# Design review: a nanobody against Arabidopsis plastid-lipid-associated protein 5

Target sequence: IQAVFSFPPRNGGAEKRKQLKHELVEAIEPLERGATASPDDQLLIDQLARKVEAVNPTKEPLKSDLINGKWELIYTTSAAILQAKKPRFLRSLTNYQCINMDTLKVQRMETWPFYNSVTGDLTPLNSKTVAVKLQVFKILGFIPVKAPDGTARGELEITYVDEELRISRGKGNLLFILKMFDPTYRIPL

Starting nanobody sequence: QVQLVETGGGLVQPGGSLRLSCTASGFTFGDYLDNWVRQAPGKGLEWLSGINSSGSSTSYADSVKGRFTISRDNAKNTLYLQMNSLQPDDTAVYFCARIVIDWEDPIGAFEVYWGQGTQVTVSS

The target was the probable plastid-lipid-associated protein 5, chloroplastic, from Arabidopsis thaliana, and the binder was a 124-residue nanobody (VHH). Residues are numbered sequentially along each chain, not by an antibody scheme. All structures and outcomes here are model predictions, unverified by measurement.

The site consisted mostly of strands, bordered by loops and a helical stretch. In the starting design, the binder's long CDR3 reached from target Ala80, Ile81 and Lys86 across strand residues including Gln97, Val118, Phe137, Ile139, Leu156 and Phe176. CDR1 and CDR2 met the target loop around Pro148, while the framework lay against target Ile139, Ile143 and Val145. Each candidate was built on, and compared with, the best design so far, called the template.

## 1. Ser57Val and Phe110Ile

With Ser57Val and Phe110Ile, predicted binding suffered, and the starting design remained the template. Binder Ser57 had hydrogen-bonded to the backbone of target Asp149, and binder Phe110 had rested on target Asn116, Ser117, Val118 and Phe137. The candidate could not be placed reliably on the target, so its contacts are unknown. Losing either the hydroxyl or the broad aromatic face could have been responsible.

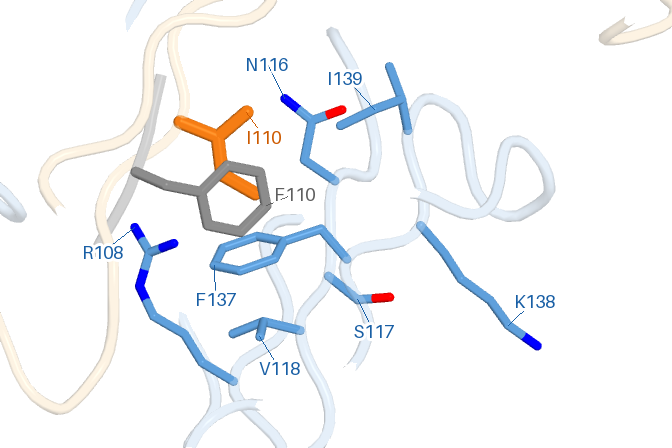
Phe110Ile is shown with the old side chain in gray, the new one in orange, and target residues including Asn116, Val118 and Phe137 in blue. In every panel, a dashed line is a polar contact in that particular model; a bond that most other predictions lack is treated as absent in the text.

## 2. Ser57Leu and Thr58Asp

Carrying Ser57Leu and Thr58Asp, the binder was predicted to bind about as before, and the template stood. In CDR2, Leu57 still lay against target Pro148 and Asp149 but lacked serine's hydrogen bond, while Asp58 made no lasting contact. The salt bridge from binder Glu111 to target Lys86 also disappeared. New CDR3 packing on target Val132 and Leu174 may have offset these losses.

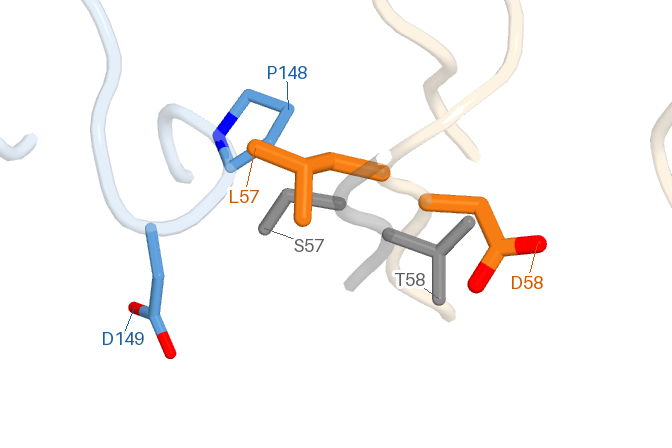
Ser57Leu and Thr58Asp are shown with target Pro148 and Asp149.

## 3. Leu33Ile and Trp103Pro

The replacements Leu33Ile and Trp103Pro brought a predicted improvement in binding, and this candidate became the template. In CDR1, Ile33 kept leucine's contacts with target Phe137 and Pro148 and added Ala147. In CDR3, Trp103 had leaned on target Ala152, which proline only grazed. Isoleucine's branching may fit the nonpolar patch better, or proline may steady the loop, but the two effects were not separated.

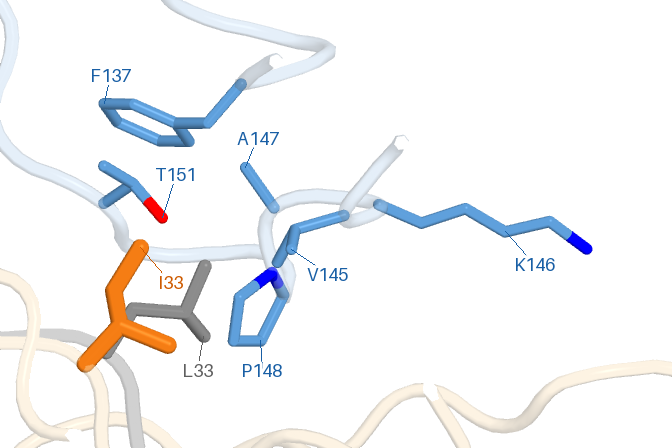
Leu33Ile is shown with target Phe137, Ala147 and Pro148.

## 4. Pro106Glu and Phe110Tyr

With Pro106Glu and Phe110Tyr engineered in, the target was expected to find the binder an essentially unchanged partner, and neither was kept. Binder Tyr110 preserved phenylalanine's packing and added hydrogen bonds to the backbone of target Ser117 and Lys138. Binder Glu106 gave up proline's contacts with target Val132, Gly154 and Glu155, reaching Gln97 and Phe176 and forming a salt bridge with Arg166. The new polar bonds may only have repaid the cost of taking those groups out of water.

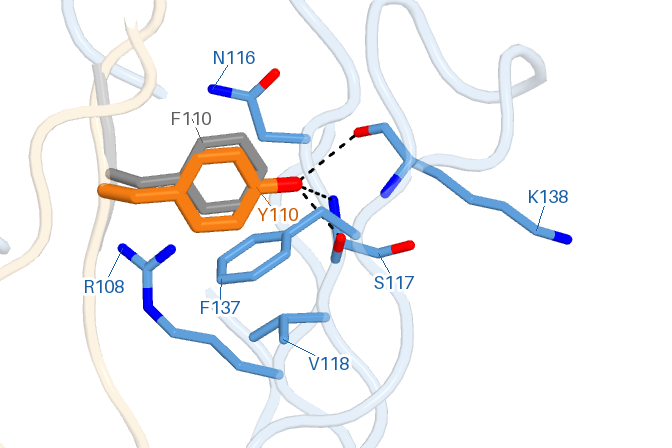
Phe110Tyr is shown with target Ser117, Phe137 and Lys138.

## 5. Asn52Asp and Glu111Tyr

The computed change in binding for Asn52Asp and Glu111Tyr was a large decrease, so the template was retained. Binder Glu111 had hydrogen-bonded to target Gln83 and paired with Lys86, while binder Asn52 had only brushed target Pro148 and Asp149. No dependable bound arrangement emerged for the candidate. Tyrosine removed a charge complementary to the lysine, and aspartate introduced an acid near another acid, so either could have hurt.

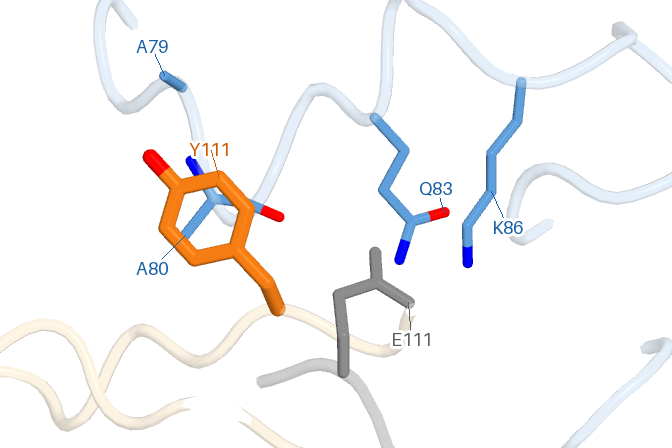
Glu111Tyr is shown with target Ala80, Gln83 and Lys86.

## 6. Ile51Val and Val112Gln

On this prediction, Ile51Val and Val112Gln made binding weaker, and both were dropped. Binder position 51 hardly touched the target in either form. Binder Gln112 kept valine's contact with target Ile139 and added hydrogen bonds to Asn116 and the Leu140 backbone, but binder Pro106 lost its packing on target Val132 and Leu156. The longer polar side chain may have gained its bonds at the expense of the fit elsewhere in CDR3.

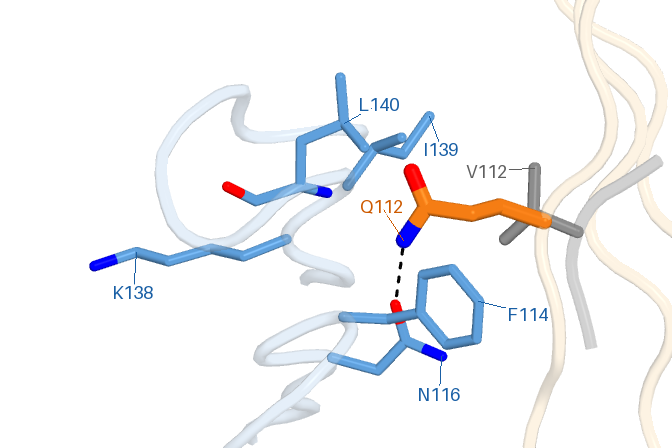
Val112Gln is shown with target Asn116, Ile139 and Leu140.

## 7. Asp105Leu and Glu111Gln

In the case of Asp105Leu and Glu111Gln, modelled binding suffered, leaving the template in place. Binder Leu105 stayed on target Phe176 and exchanged aspartate's hydrogen bond to Ser78 for packing on Leu174. Binder Gln111 bonded to the backbone of target Ala80 in place of glutamate's links to Gln83 and Lys86. The extra hydrophobic contact apparently did not make up for removing these CDR3 acids, though their separate costs are unknown.

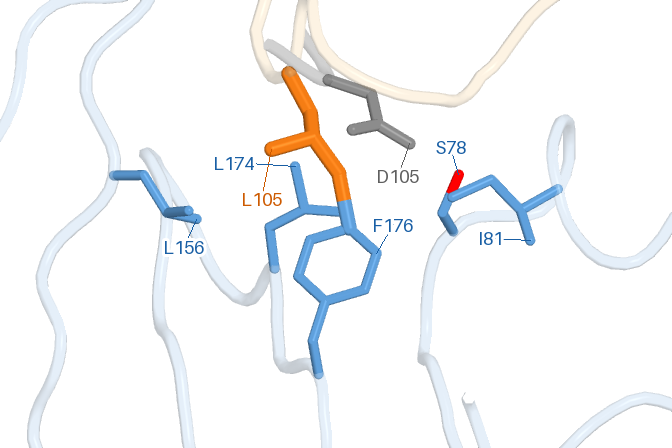
Asp105Leu is shown with target Ser78, Leu174 and Phe176.

## 8. Gly108Met and Ala109Asp

Given Gly108Met and Ala109Asp, the binder was predicted to bind less readily, and the pair was set aside. Where glycine had made little contact, binder Met108 reached target Gln97, Val106 and Phe176. Binder Asp109 kept alanine's packing on target Ala80 and Ile81 and added hydrogen bonds there and to Ser78. However, binder Ser57 and Ser59 lost their bonds to the target backbone, suggesting that added bulk in CDR3 unseated CDR2.

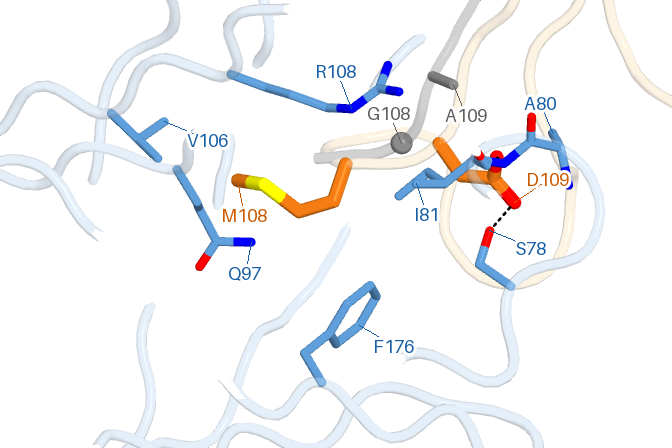
Gly108Met and Ala109Asp are shown with target Ser78, Ala80, Ile81, Gln97 and Phe176.

## 9. Glu111Asp and Val112Thr

Glu111Asp and Val112Thr were introduced, and the predicted outcome was a steep decline in binding. The template did not change. Binder Asp111 still paired with target Lys86 but lost the bond to Gln83, and binder Thr112 left target Ile139, its backbone now bonding to Lys86. CDR1 and framework contacts shifted too. A shorter acid may have pulled the binder out of position to reach the lysine, although threonine's part was not isolated.

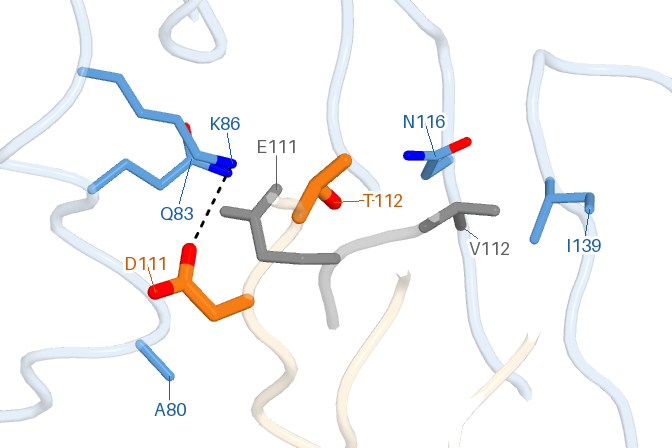
Glu111Asp and Val112Thr are shown with target Gln83, Lys86 and Ile139.

## 10. Ile33Trp and Asn52Thr

Building in Ile33Trp and Asn52Thr was expected to give the target a looser partner, and neither was adopted. Binder Trp33 touched the same target residues as isoleucine, and binder Thr52 gained packing on target Pro148 and Thr151. Meanwhile, binder Ile99 came away from target Phe137 and Ile139, and binder Ser59 lost its bond to the target backbone. The large indole may have propped the neighboring surfaces apart.

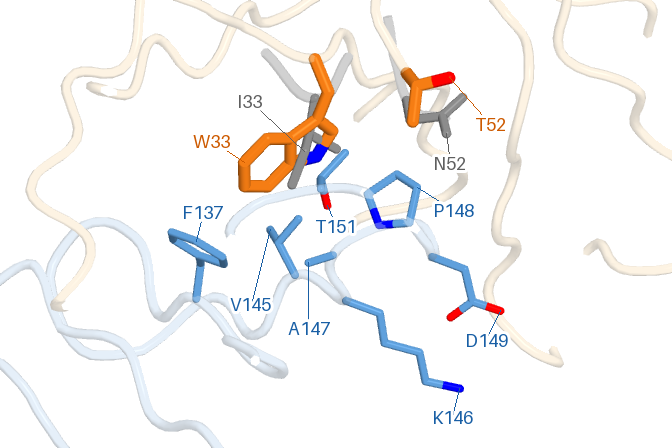
Ile33Trp and Asn52Thr are shown with target Phe137, Pro148 and Thr151.

## 11. Phe29Ser and Pro103Glu

For Phe29Ser and Pro103Glu, the computed change in binding was negligible, and the template stayed. Binder position 29 had no persistent target contact before or after, and position 103 remained at the fringe of target Ala152 and Arg153. Such peripheral positions plausibly tolerate polar side chains. Elsewhere, new contacts with target Val145 and Thr151 accompanied losses at Ile143, Lys146 and Asp149.

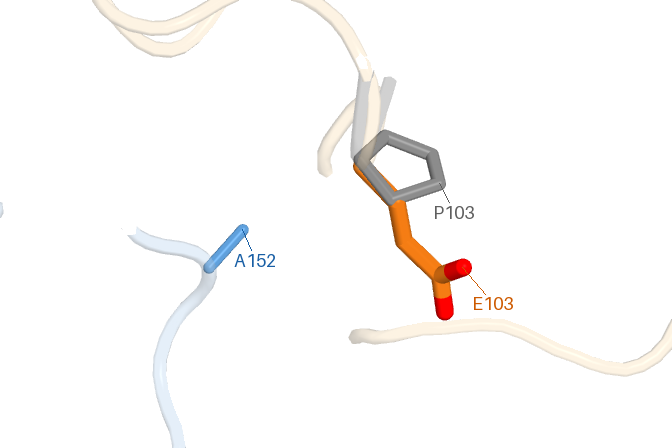
Pro103Glu is shown with target Ala152.

## 12. Asn52Lys and Ile107Lys

As modelled, Asn52Lys and Ile107Lys made binding little different, and they were not carried forward. Binder Lys52 lay along target Pro148 and Gly150, bonding to the latter's backbone. Binder Lys107 kept isoleucine's contacts with target Gln97 and Leu156 and hydrogen-bonded to Gln97, but sat near the positive charge of Arg166. That repulsion, with the loss of binder Glu111's salt bridge, may have cancelled the gains.

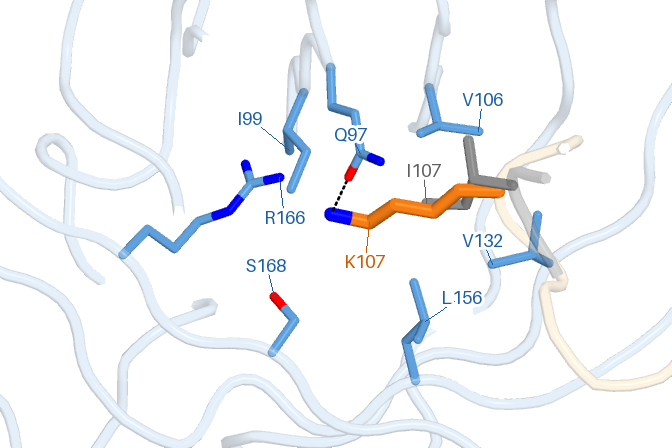
Ile107Lys is shown with target Gln97, Leu156 and Arg166.

## 13. Ile107Leu and Val112Thr

With Ile107Leu and Val112Thr, predicted binding improved, and both entered the template. Binder Leu107 stayed on target Gln97 and Arg108 and traded Leu156 for Val106 and Val132, suggesting that its shape suited this nonpolar part of the strands. Binder Thr112, similar in size to valine, kept the contact with target Ile139. Its acceptance here points to Glu111Asp as the likelier cause of candidate 9's decline.

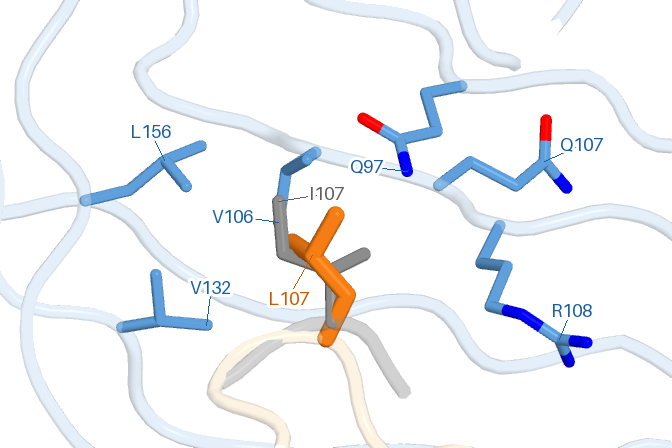
Ile107Leu is shown with target Gln97, Val106, Arg108 and Val132.

## 14. Ile33Tyr and Leu107Trp

Bearing Ile33Tyr and Leu107Trp, the binder was expected to bind less readily, so the template held. Both rings reached further than the side chains they replaced, binder Tyr33 to target Asp149 and binder Trp107 to target Ile99, Leu156 and Phe176. CDR2 rearranged, with binder Ser57 moving its hydrogen bond from the backbone of target Asp149 to that of Pro148. As in candidate 10, extra bulk may have disturbed the surrounding fit.

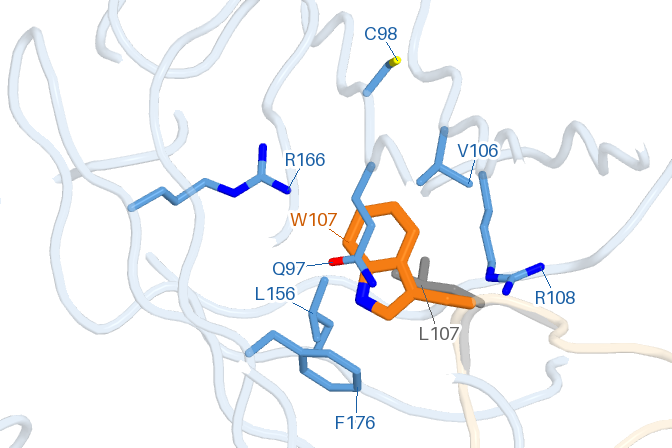
Leu107Trp is shown with target Gln97, Val106, Leu156 and Phe176.

## 15. Glu104Tyr and Gly108Tyr

The replacements Glu104Tyr and Gly108Tyr led to a large predicted decline in binding and were discarded. Binder position 104 stayed at the margin, near target Lys171 and Leu174. Binder Tyr108, unlike glycine, pressed against target Val132, Leu134, Ala152 and Arg153 and bonded to the backbone there. Binder residues 105 to 107 each lost some packing, so the ring probably took space that CDR3 needed to settle.

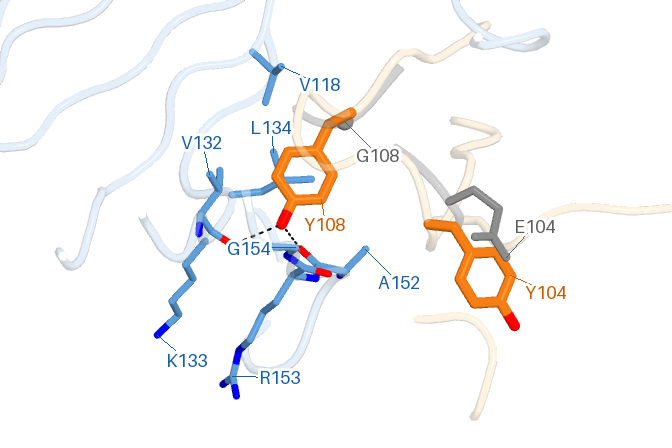
Gly108Tyr and Glu104Tyr are shown with target Val132, Leu134, Ala152 and Arg153.

## 16. Ile51Phe and Ser59Trp

Once Ile51Phe and Ser59Trp were engineered in, the binder was modelled as a far looser partner, and the template was kept. Binder Trp59 packed against target Lys146 and Pro148 but lacked serine's bond to the Lys146 backbone. Binder Phe51 had no stable target contact, and the framework residues Leu45 and Trp47 changed partners. The lost bond, or crowding of CDR2 by either ring, could explain the result.

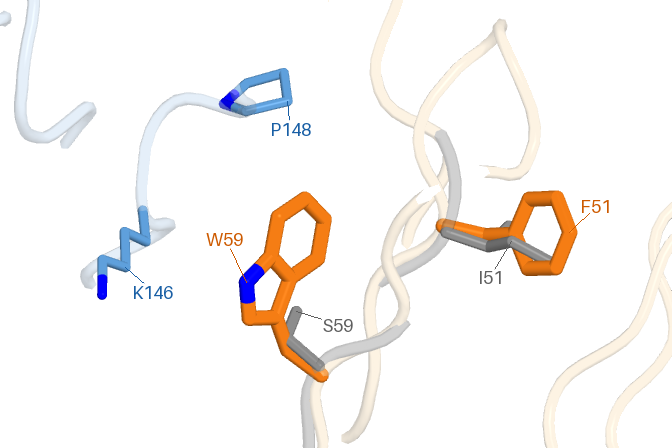
Ser59Trp and Ile51Phe are shown with target Lys146 and Pro148, with the old binder laid onto the new pose.

## 17. Ile101Gln and Glu111Gln

The computed effect of Ile101Gln and Glu111Gln on binding was a decrease, and the candidate was not adopted. Binder Gln101 lay against target Phe137 as isoleucine had. Binder Gln111 lost the salt bridge to target Lys86 and only skimmed that region. Since glutamine keeps roughly the size of glutamate, the missing charge is a plausible cause, consistent with candidate 7.

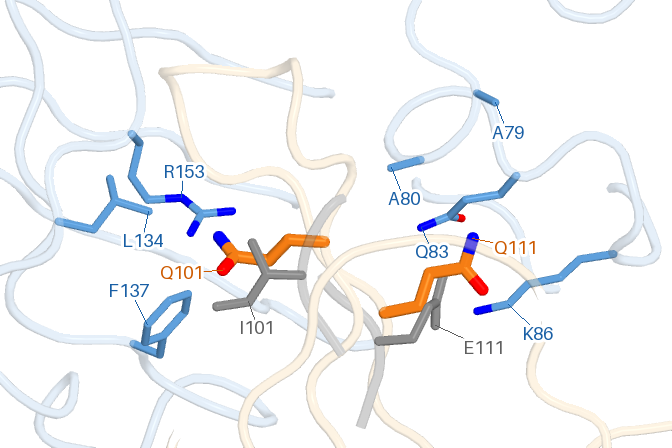
Ile101Gln and Glu111Gln are shown with target Gln83, Lys86 and Phe137.

## 18. Pro103Glu and Leu107Ile

By prediction, Pro103Glu and Leu107Ile made binding weaker, and the template remained. Binder Glu103 scarcely reached target Arg153. Binder Ile107 held on to target Gln97 and Arg108 but lost leucine's contacts with Val106 and Val132, and binder Thr112 slipped off target Ile139. Because Pro103Glu had been tolerated in candidate 11, the return to isoleucine was the more likely cause.

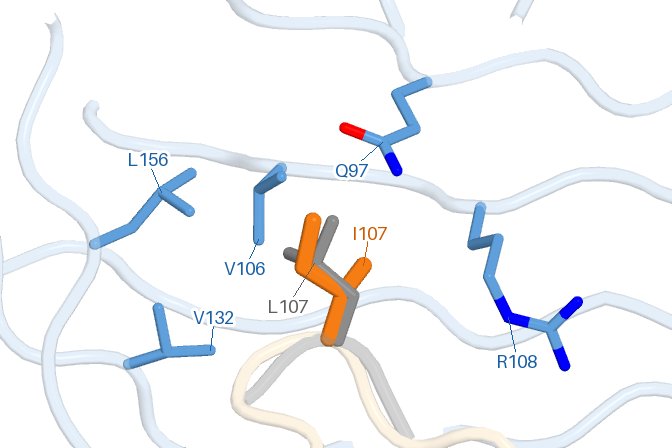
Leu107Ile is shown with target Gln97, Val106, Arg108 and Val132.

## 19. Asn52Ile and Ile101Gln

In the case of Asn52Ile and Ile101Gln, predicted binding improved, and this candidate became the template. Binder Ile52 kept asparagine's contact with target Pro148 and extended to Gly150, while binder Gln101 stayed on target Phe137. Binder Ser59 gained packing on target Pro148 as binder Ser57 lost it. A nonpolar side chain may cover this loop better, although neither replacement was tested alone. The result also supports Glu111Gln as the liability in candidate 17.

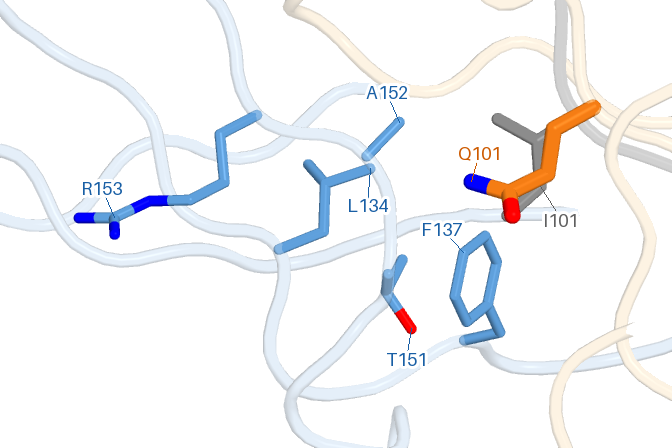
Ile101Gln is shown with target Leu134, Phe137 and Ala152.

## The final design and what the target favors

Final nanobody sequence: QVQLVETGGGLVQPGGSLRLSCTASGFTFGDYIDNWVRQAPGKGLEWLSGIISSGSSTSYADSVKGRFTISRDNAKNTLYLQMNSLQPDDTAVYFCARIVQDPEDPLGAFETYWGQGTQVTVSS

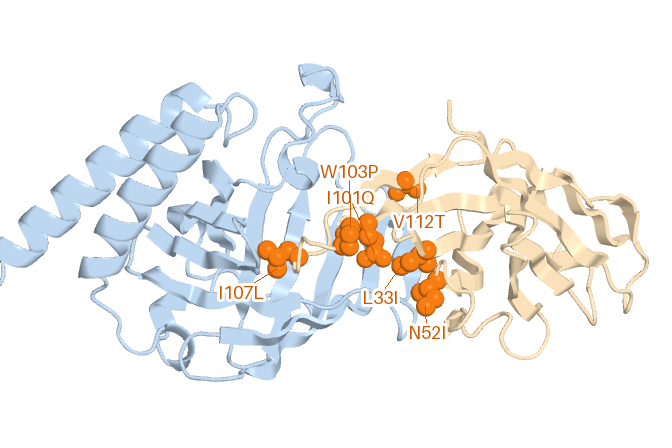
The whole final complex is shown with the target in pale blue, the binder in pale orange, and side chains that differ from the start as orange spheres.

Candidate 19 was the best design overall, carrying Leu33Ile, Asn52Ile, Ile101Gln, Trp103Pro, Ile107Leu and Val112Thr. Its predicted binding was far better than the starting design's, though the modelled interface was only moderately confident.

The predictions favored medium-sized aliphatic side chains at three binder positions: Ile33 against target Phe137 and Pro148, Ile52 against target Pro148 and Gly150, and Leu107 beside target Gln97. Each arrived with a second replacement, so individual credit is inferred. Leucine's exact seat is also uncertain, since in the final model it touched target Phe176 rather than Val106 and Val132.

In the rest of CDR3, the predictions favored an aromatic ring at 110, a compact residue at 112 against target Ile139, and glutamate at 111 facing target Lys86. Every candidate that replaced this glutamate fared worse, although two others lost its salt bridge without a net penalty. In CDR2, they favored serines at 57 and 59 bonding to the target backbone, though leucine was tolerated at 57. Binder Leu45, Trp47, Ile99 and Trp114 covered the hydrophobic residues from target Phe137 to Val145, and binder Asp62 paired with target Lys146, but none of these was varied.

The predictions disfavored candidates with large aromatics at binder positions 33, 59 or 107, or with bulk in place of Gly108. Added contacts were a poor guide on their own, because they often came with losses elsewhere. The favored replacements kept CDR2 and CDR3 seated on the target together.